A nanobody against a bacterial GNAT family N-acetyltransferase

The binder covered a surface with a polar helix on one side, strands joined by a small hydrophobic turn on the other, and a glycine-containing loop between them. All structures and binding effects described here were computed, and none was measured at the bench.

Target sequence: MLSVTRLHTDRLIGTSLSAEDFDDLCNMHQEPRVMATLGGLRSAEQTQRFLRENLDHWEKYGYGIWVFRDQTAKRFVGRGGLRNVTLGDKNEVEVVYAVMAEFWNKGVATEIATVSLKVAFERVGMENIVAFTLPTNWPSRRVMEKVGLRYERDIDHAGLPHVLYRIKREKYRIA

Starting nanobody: EVQLVESGGGLVQAGGSLRLSCVASGINLDLSILAWYRQPPGNERDWVATIYQTIRRYADSVKGRFTVSRDNAKNTLYLQMNSLEPEDTATYYCWDYFNDIWGQGTLVTVSS

Predicted starting complex, target first:
Amino acid sequence: MLSVTRLHTDRLIGTSLSAEDFDDLCNMHQEPRVMATLGGLRSAEQTQRFLRENLDHWEKYGYGIWVFRDQTAKRFVGRGGLRNVTLGDKNEVEVVYAVMAEFWNKGVATEIATVSLKVAFERVGMENIVAFTLPTNWPSRRVMEKVGLRYERDIDHAGLPHVLYRIKREKYRIA
Amino acid sequence: EVQLVESGGGLVQAGGSLRLSCVASGINLDLSILAWYRQPPGNERDWVATIYQTIRRYADSVKGRFTVSRDNAKNTLYLQMNSLEPEDTATYYCWDYFNDIWGQGTLVTVSS
Repeated sequence: MLSVTRLHTDRLIGTSLSAEDFDDLCNMHQEPRVMATLGGLRSAEQTQRFLRENLDHWEKYGYGIWVFRDQTAKRFVGRGGLRNVTLGDKNEVEVVYAVMAEFWNKGVATEIATVSLKVAFERVGMENIVAFTLPTNWPSRRVMEKVGLRYERDIDHAGLPHVLYRIKREKYRIA
Repeated sequence: EVQLVESGGGLVQAGGSLRLSCVASGINLDLSILAWYRQPPGNERDWVATIYQTIRRYADSVKGRFTVSRDNAKNTLYLQMNSLEPEDTATYYCWDYFNDIWGQGTLVTVSS
């Protein structure tokens, strides 16, 4: 792996988001099970805006959202990666992931988060990665814990209580 | 197309009431975290209220005077504003958390 734009895991190939991913993103954004925790279905226009914003993120920062496909059949599996976010007055980088429902409960979100953290700490040299979610989103919280993030504090985000998890570079296990 | 359109702003005397509406096209209100923000003239946007499923939260400055609600059949978010004060003068915006989309805003002016 020579750059951050193409990633390999045990089962997945990740590529930096591109315009060619639009149809797969549309399909994901029309899947009710996936989108139930993401605010509901998104139209093609909303998906184009998502694509544009995340392409701009790649251009600005040199990292962002990857699209993941299984290595064997090249099926679209999901998306995930690293996004800059402002929480209160602090700038943070969050790890994010969303997986197609047929791949749930197979450790796929954990693989996506793991390789994203590897890029963040080993290739980009970041000091901290956060994730935050509603307290009732136990599946996301479990992924955070499995990849080494630990609960840090409660925050108010969007007027709702969220739980903030963090992993610092000095606590990251380098294999 | 996803769109948030606010309406119901206007000029009101202190102590008066207004109800703001936000029509949310292309959004499932049951699955959304929706919020009202306001931007007083010359100031930054301030959080006012949030609604998510059965949860309603309010900024301390409006608690007891403002009520957020929604009507799923009309796909509309409401902000009922009572006992208005001149400090409530602002452009009011609705916001969808998951899509990070804002409406164009509706101006509320509270005269003393």

Residues are numbered sequentially along each chain, not by an antibody scheme. Every substitution was in the binder, and each candidate was compared with its parent, the best design up to that point.

Candidate 1 was p.Phe98Tyr, in CDR3, where the ring lay against the target's Thr37, Leu38 and Gly39. It ranked level with the parent and was not kept. Tyrosine preserved those contacts and hydrogen bonded to the Thr37 backbone, while the binder's Glu1 met target Glu45. The new bond may only have repaid the cost of taking a hydroxyl out of water.

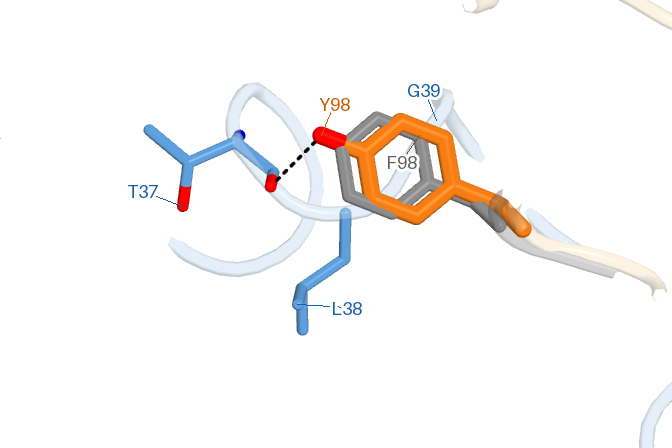
p.Phe98Tyr beside target Thr37, Leu38 and Gly39, with the old side chain gray, the new one orange and target residues blue. Here and below, any dashes link polar atoms that lie close in one sampled model; some don't hold up in repeat predictions, and the text doesn't count them.

Candidate 2, p.Leu31Arg, replaced a CDR1 leucine resting on target Gly39 and Gly40. The ranking stayed about the same, and so the parent stood. Arginine touched only Gly40; elsewhere, binder Val2 reached target Glu45 and binder Ile55 left target Leu160. A flexible chain could apparently substitute for leucine here.

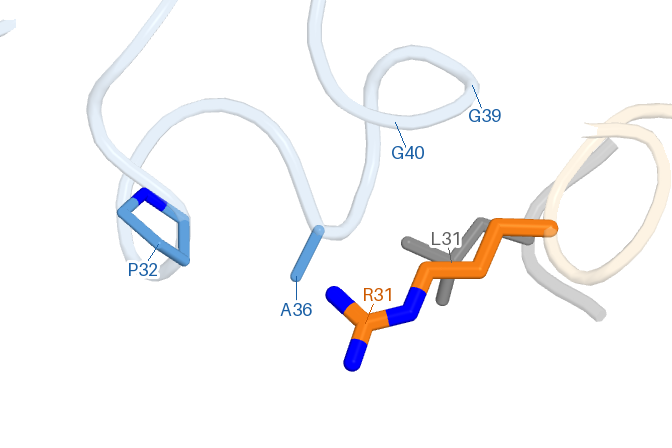
p.Leu31Arg with target Pro32, Ala36, Gly39 and Gly40.

In candidate 3, p.Tyr97Arg removed a CDR3 ring that contacted target His157 and Ala158 and hydrogen bonded to His157. It ranked worse. The variant could not be placed reliably on the target, perhaps because a charged, flexible chain was a poor replacement for a flat ring beside histidine.

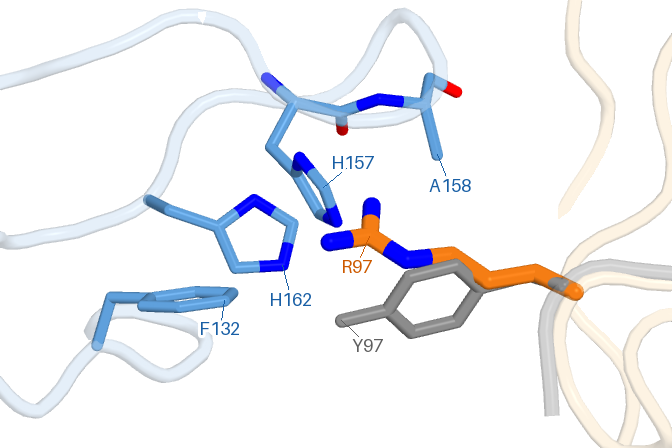
p.Tyr97Arg overlaid on the parent's pose, with target Phe132, His157, Ala158 and His162.

Candidate 4 carried p.Leu31Trp at the contact with target Gly39 and Gly40. This ranked lower, and its binding position was uncertain. Unlike arginine, a rigid indole may have been unable to bend away from the loop's backbone.

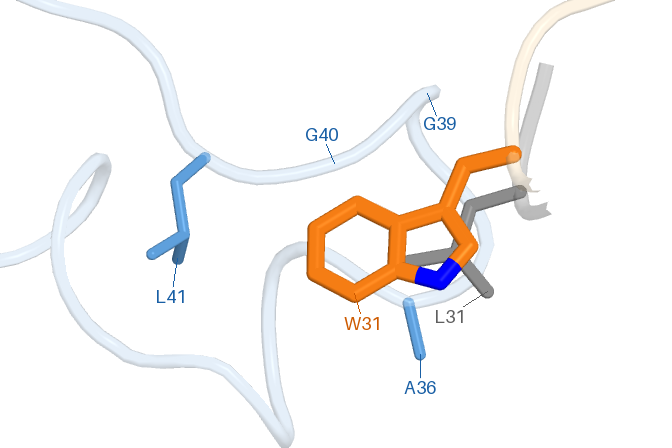
p.Leu31Trp with target Ala36, Gly39, Gly40 and Leu41.

Candidate 5 combined p.Leu31Gln + p.Thr50Val + p.Phe98His. Leu31 and Phe98 had covered the target's glycine loop, while Thr50 in CDR2 hydrogen bonded to the backbone of target Ala158 and touched Gly159 and Leu160. The combination ranked worse, with no dependable pose. Valine lacks threonine's hydroxyl and the other changes added polarity, but their effects could not be separated.

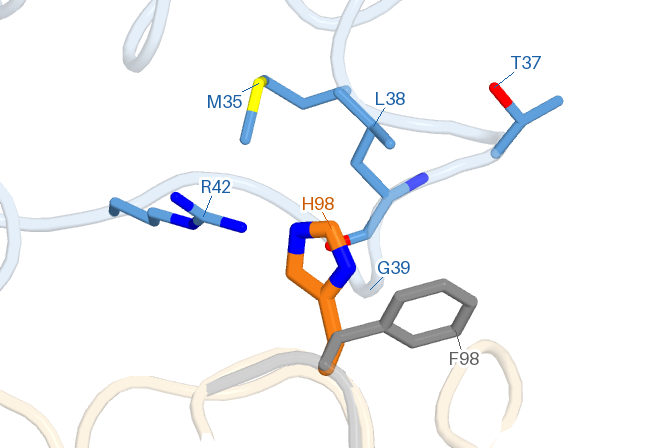
p.Phe98His overlaid on the parent's pose, with target Met35, Thr37, Leu38, Gly39 and Arg42.

With p.Phe98Gly, candidate 6 removed the side chain covering target Thr37, Leu38 and Gly39. It ranked below the parent, and no clear docking emerged. Since tyrosine had been tolerated, the missing ring was a likely cause, possibly compounded by a looser CDR3.

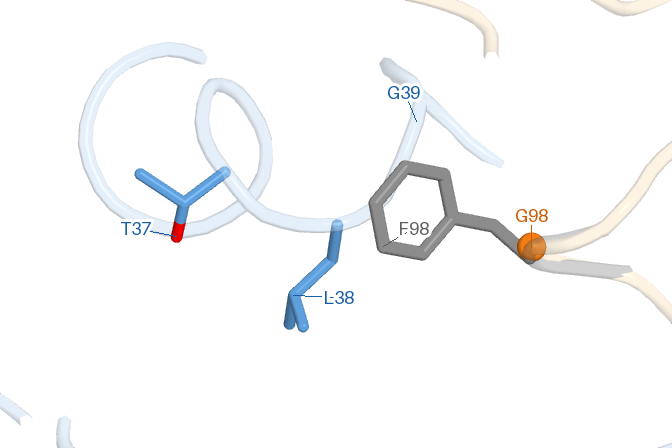
p.Phe98Gly overlaid on the parent's pose, with target Thr37, Leu38 and Gly39.

Candidate 7, p.Ile101Leu, altered a CDR3 residue leaning on Arg49 in the target helix. It ranked better and became the parent. Leucine kept that contact, and binder Glu1 now touched target Glu45. Moving the branch point may have eased the fit along arginine's aliphatic stem, though the contacts hardly explained the gain.

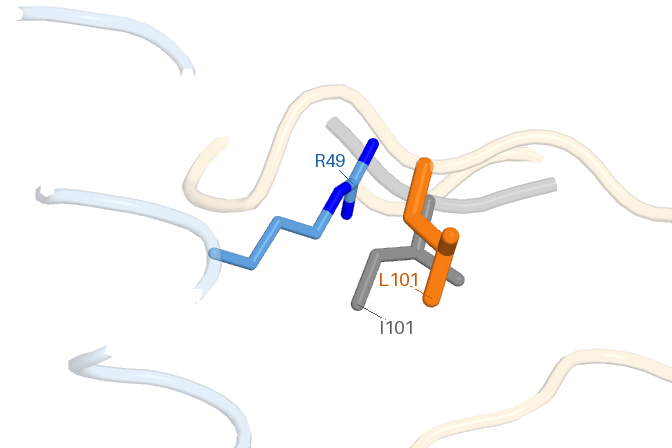
p.Ile101Leu with target Arg49.

Candidate 8 introduced p.Tyr52Val in CDR2, where tyrosine lay against target Leu134 and Leu160. It ranked far lower and had no trustworthy placement. Valine, although hydrophobic, was probably too short to span the two leucines.

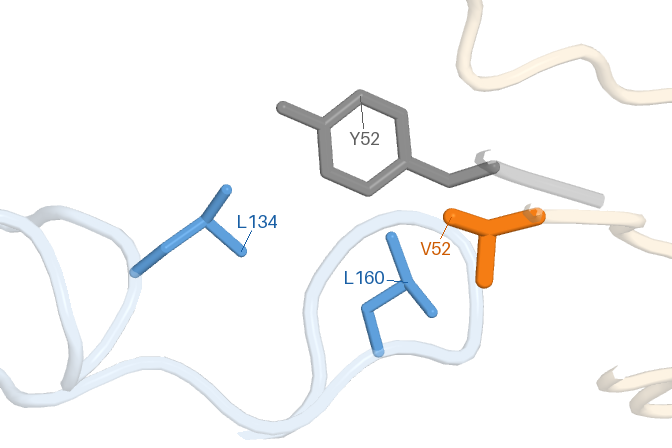
p.Tyr52Val with target Leu134 and Leu160.

In candidate 9, p.Tyr97Asn replaced the ring that, in this parent, rested on target His157 and Ala158. The ranking was far worse, and the pose was unresolved. Asparagine can hydrogen bond but offers little surface, suggesting that polarity alone did not satisfy this site.

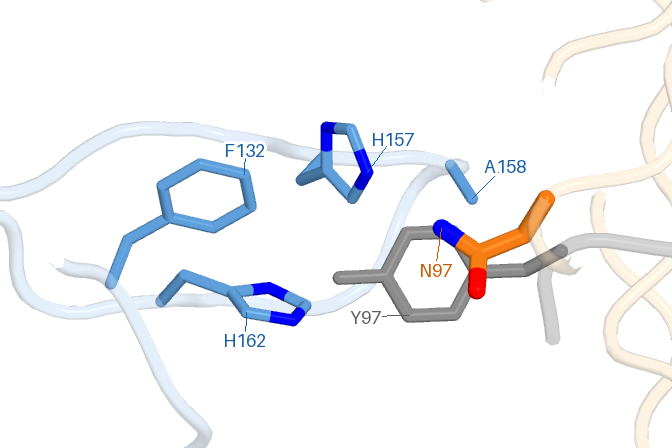
p.Tyr97Asn with target Phe132, His157, Ala158 and His162.

Candidate 10 placed p.Phe98Tyr in the Leu101 parent, again at the contact with target Thr37, Leu38 and Gly39. It ranked about even and was set aside. The ring contacts held and the bond to the Thr37 backbone reappeared, but binder Glu1 and Leu101 lost touch with target Glu45 and Arg49, respectively. The hydroxyl again seemed to offer no net benefit.

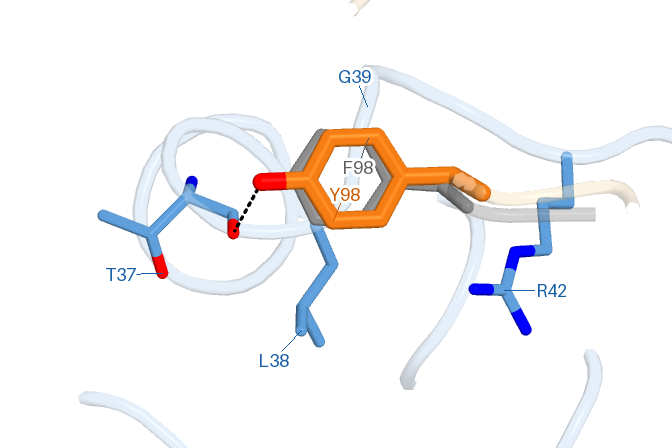
p.Phe98Tyr with target Thr37, Leu38, Gly39 and Arg42.

Candidate 11 was p.Asn99Gln, at a CDR3 residue whose contact in the parent was a backbone hydrogen bond to target Arg49. It ranked higher and was carried forward. Glutamine retained that bond and lay against target Gln46, while binder Tyr97 gained a hydrogen bond to target His162. The extra methylene plausibly improved its reach along the helix.

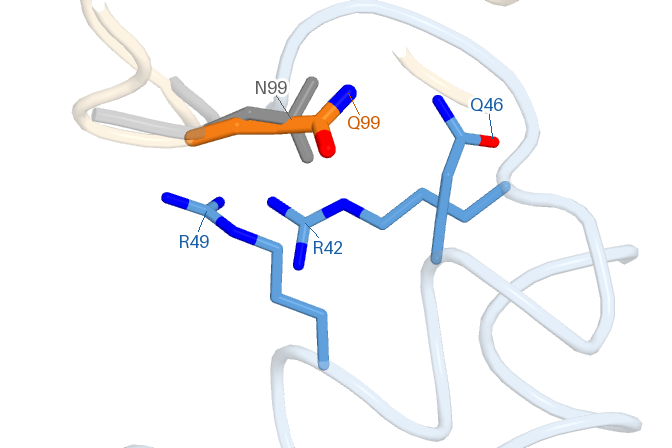
p.Asn99Gln with target Arg42, Gln46 and Arg49.

Candidate 12, p.Tyr97Gly, took away the side chain that touched target His157 and Ala158 and now bonded to His162. A lower ranking followed. Glycine made no lasting contact with the target, consistent with the earlier signs that this site needed the ring.

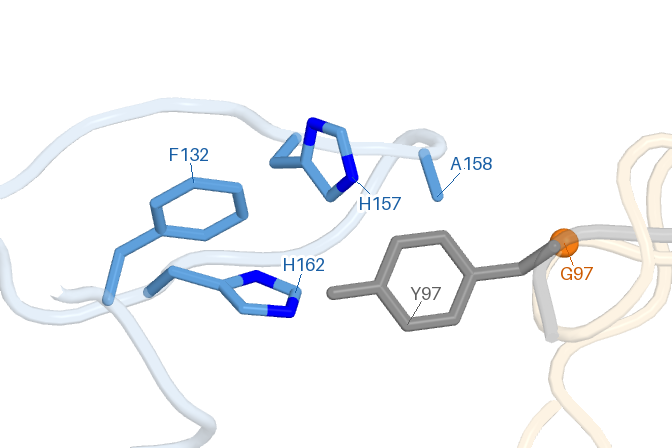
p.Tyr97Gly with target Phe132, His157, Ala158 and His162.

Candidate 13 made p.Ser32Gly in CDR1, where serine only grazed target Gly39. It ranked better and became the new parent. Glycine was just as marginal at the interface, so contacts did not explain the result. Its backbone freedom may have helped CDR1 settle.

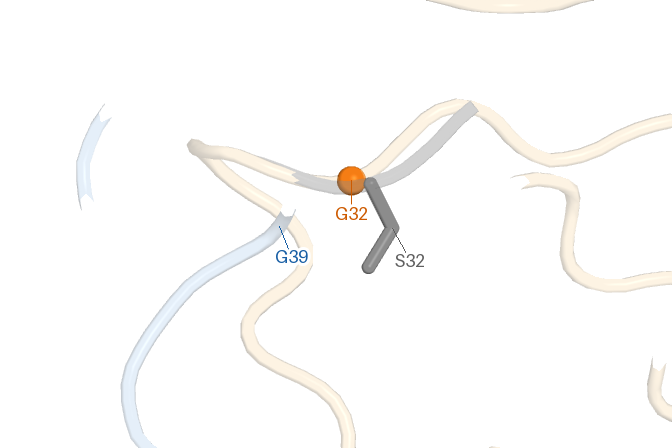
p.Ser32Gly with target Gly39.

Candidate 14 joined p.Asn28Ser + p.Leu31Trp + p.Tyr97Ile. In CDR1, Asn28 brushed target Gly39 and Gly40 and Leu31 rested on them; Tyr97 contacted target His157, Ala158 and His162, hydrogen bonding to the last. The set ranked far worse and could not be docked with confidence. Trp31 and other replacements of Tyr97 had each ranked lower alone, so both were suspects, but no share could be assigned.

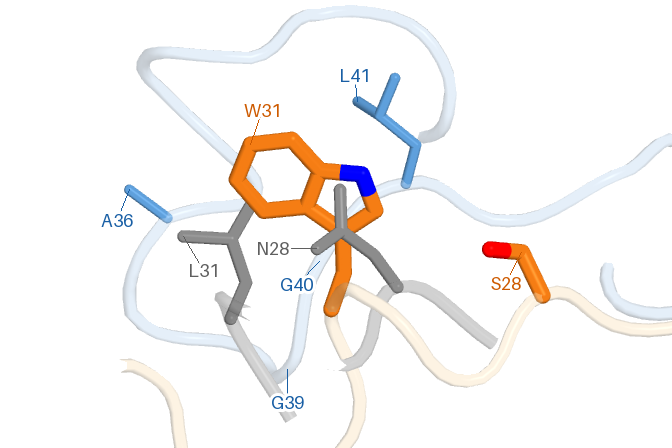
p.Asn28Ser + p.Leu31Trp with target Ala36, Gly39, Gly40 and Leu41.

Candidate 15 comprised p.Leu31Trp + p.Ile33Phe + p.Thr50Asn. Leu31 sat on target Gly39 and Gly40, Ile33 of CDR1 and Thr50 both touched target Leu160, and Thr50 bonded to the Ala158 backbone. This ranked far below the parent, leaving the pose in doubt. Larger side chains may have crowded the interface, although only Trp31 had been tested separately.

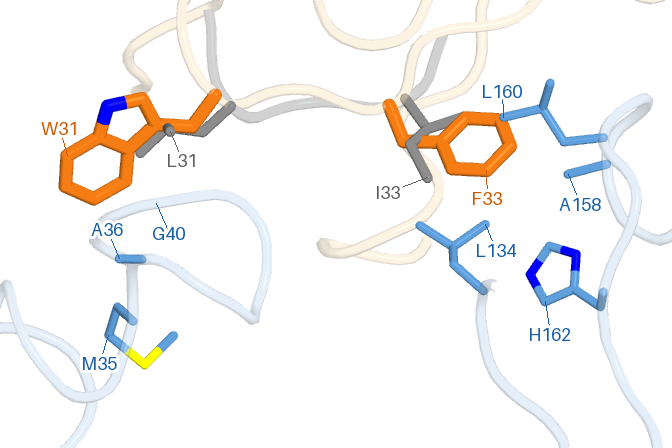
p.Leu31Trp + p.Ile33Phe with target residues including Ala36, Gly40, Leu134, Ala158 and Leu160.

Candidate 16 carried p.Gly26Ser + p.Asn28Asp + p.Arg57Ser. In CDR1, Gly26 made a backbone hydrogen bond to target Gln46 and Asn28 skimmed Gly39 and Gly40. Arg57 in CDR2, salt bridged to target Asp156 in the starting design, bonded to the Gly159 backbone in this parent. The candidate ranked higher, and all three substitutions were kept. Ser26 retained the backbone bond and added contact with Gln46, Asp28 stayed peripheral, Ser57 preserved the Gly159 bond, and binder Val2 reached target Glu45. Closer coverage of the helix may have helped, but no substitution could be credited individually.

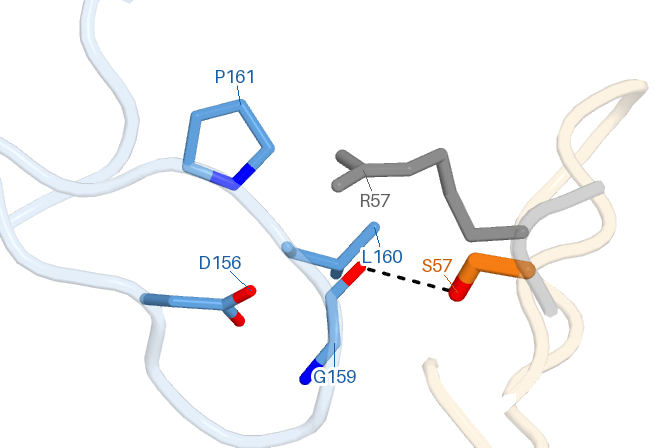
p.Arg57Ser with target Asp156, Gly159, Leu160 and Pro161.

The best design overall was candidate 16, containing p.Gly26Ser + p.Asn28Asp + p.Ser32Gly + p.Arg57Ser + p.Asn99Gln + p.Ile101Leu. It ranked far better than the start, with a moderately confident predicted interface.

Final nanobody: EVQLVESGGGLVQAGGSLRLSCVASSIDLDLGILAWYRQPPGNERDWVATIYQTIRSYADSVKGRFTVSRDNAKNTLYLQMNSLEPEDTATYYCWDYFQDLWGQGTLVTVSS

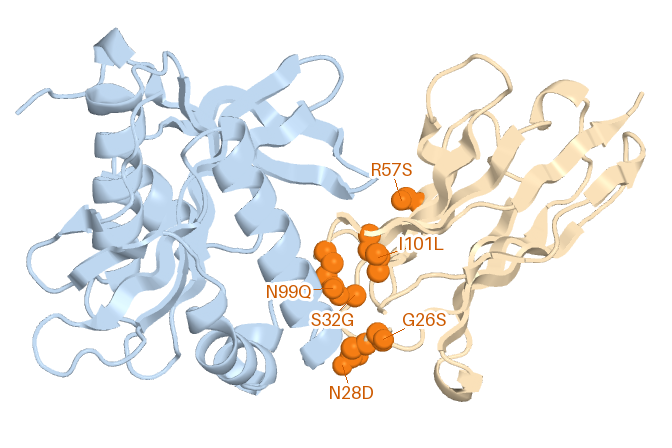
The final complex, with the target pale blue, the binder pale orange and side chains differing from the start shown as orange spheres.

The predictions favored three aromatic anchors on the binder: Tyr52 against target Leu134 and Leu160, Tyr97 against His157 and His162, and phenylalanine or tyrosine at position 98 over Thr37, Leu38 and Gly39. Binder Ile33, Trp47, Thr50, Ile55 and Trp95 also surrounded the target turn from Ala158 to Leu160, with Thr50 and Ser57 hydrogen bonding to its backbone, though none of these was tested alone.

Along the target helix, the predictions preferred modest changes: binder Gln99 beside Gln46 and Leu101 beside Arg49, with Ser26 supported only as part of a set. At the glycine loop, they favored glycine at binder position 32 and accepted leucine or arginine at 31. They argued against tryptophan at 31, and against trading any of the three rings for a smaller side chain or Tyr97 for arginine.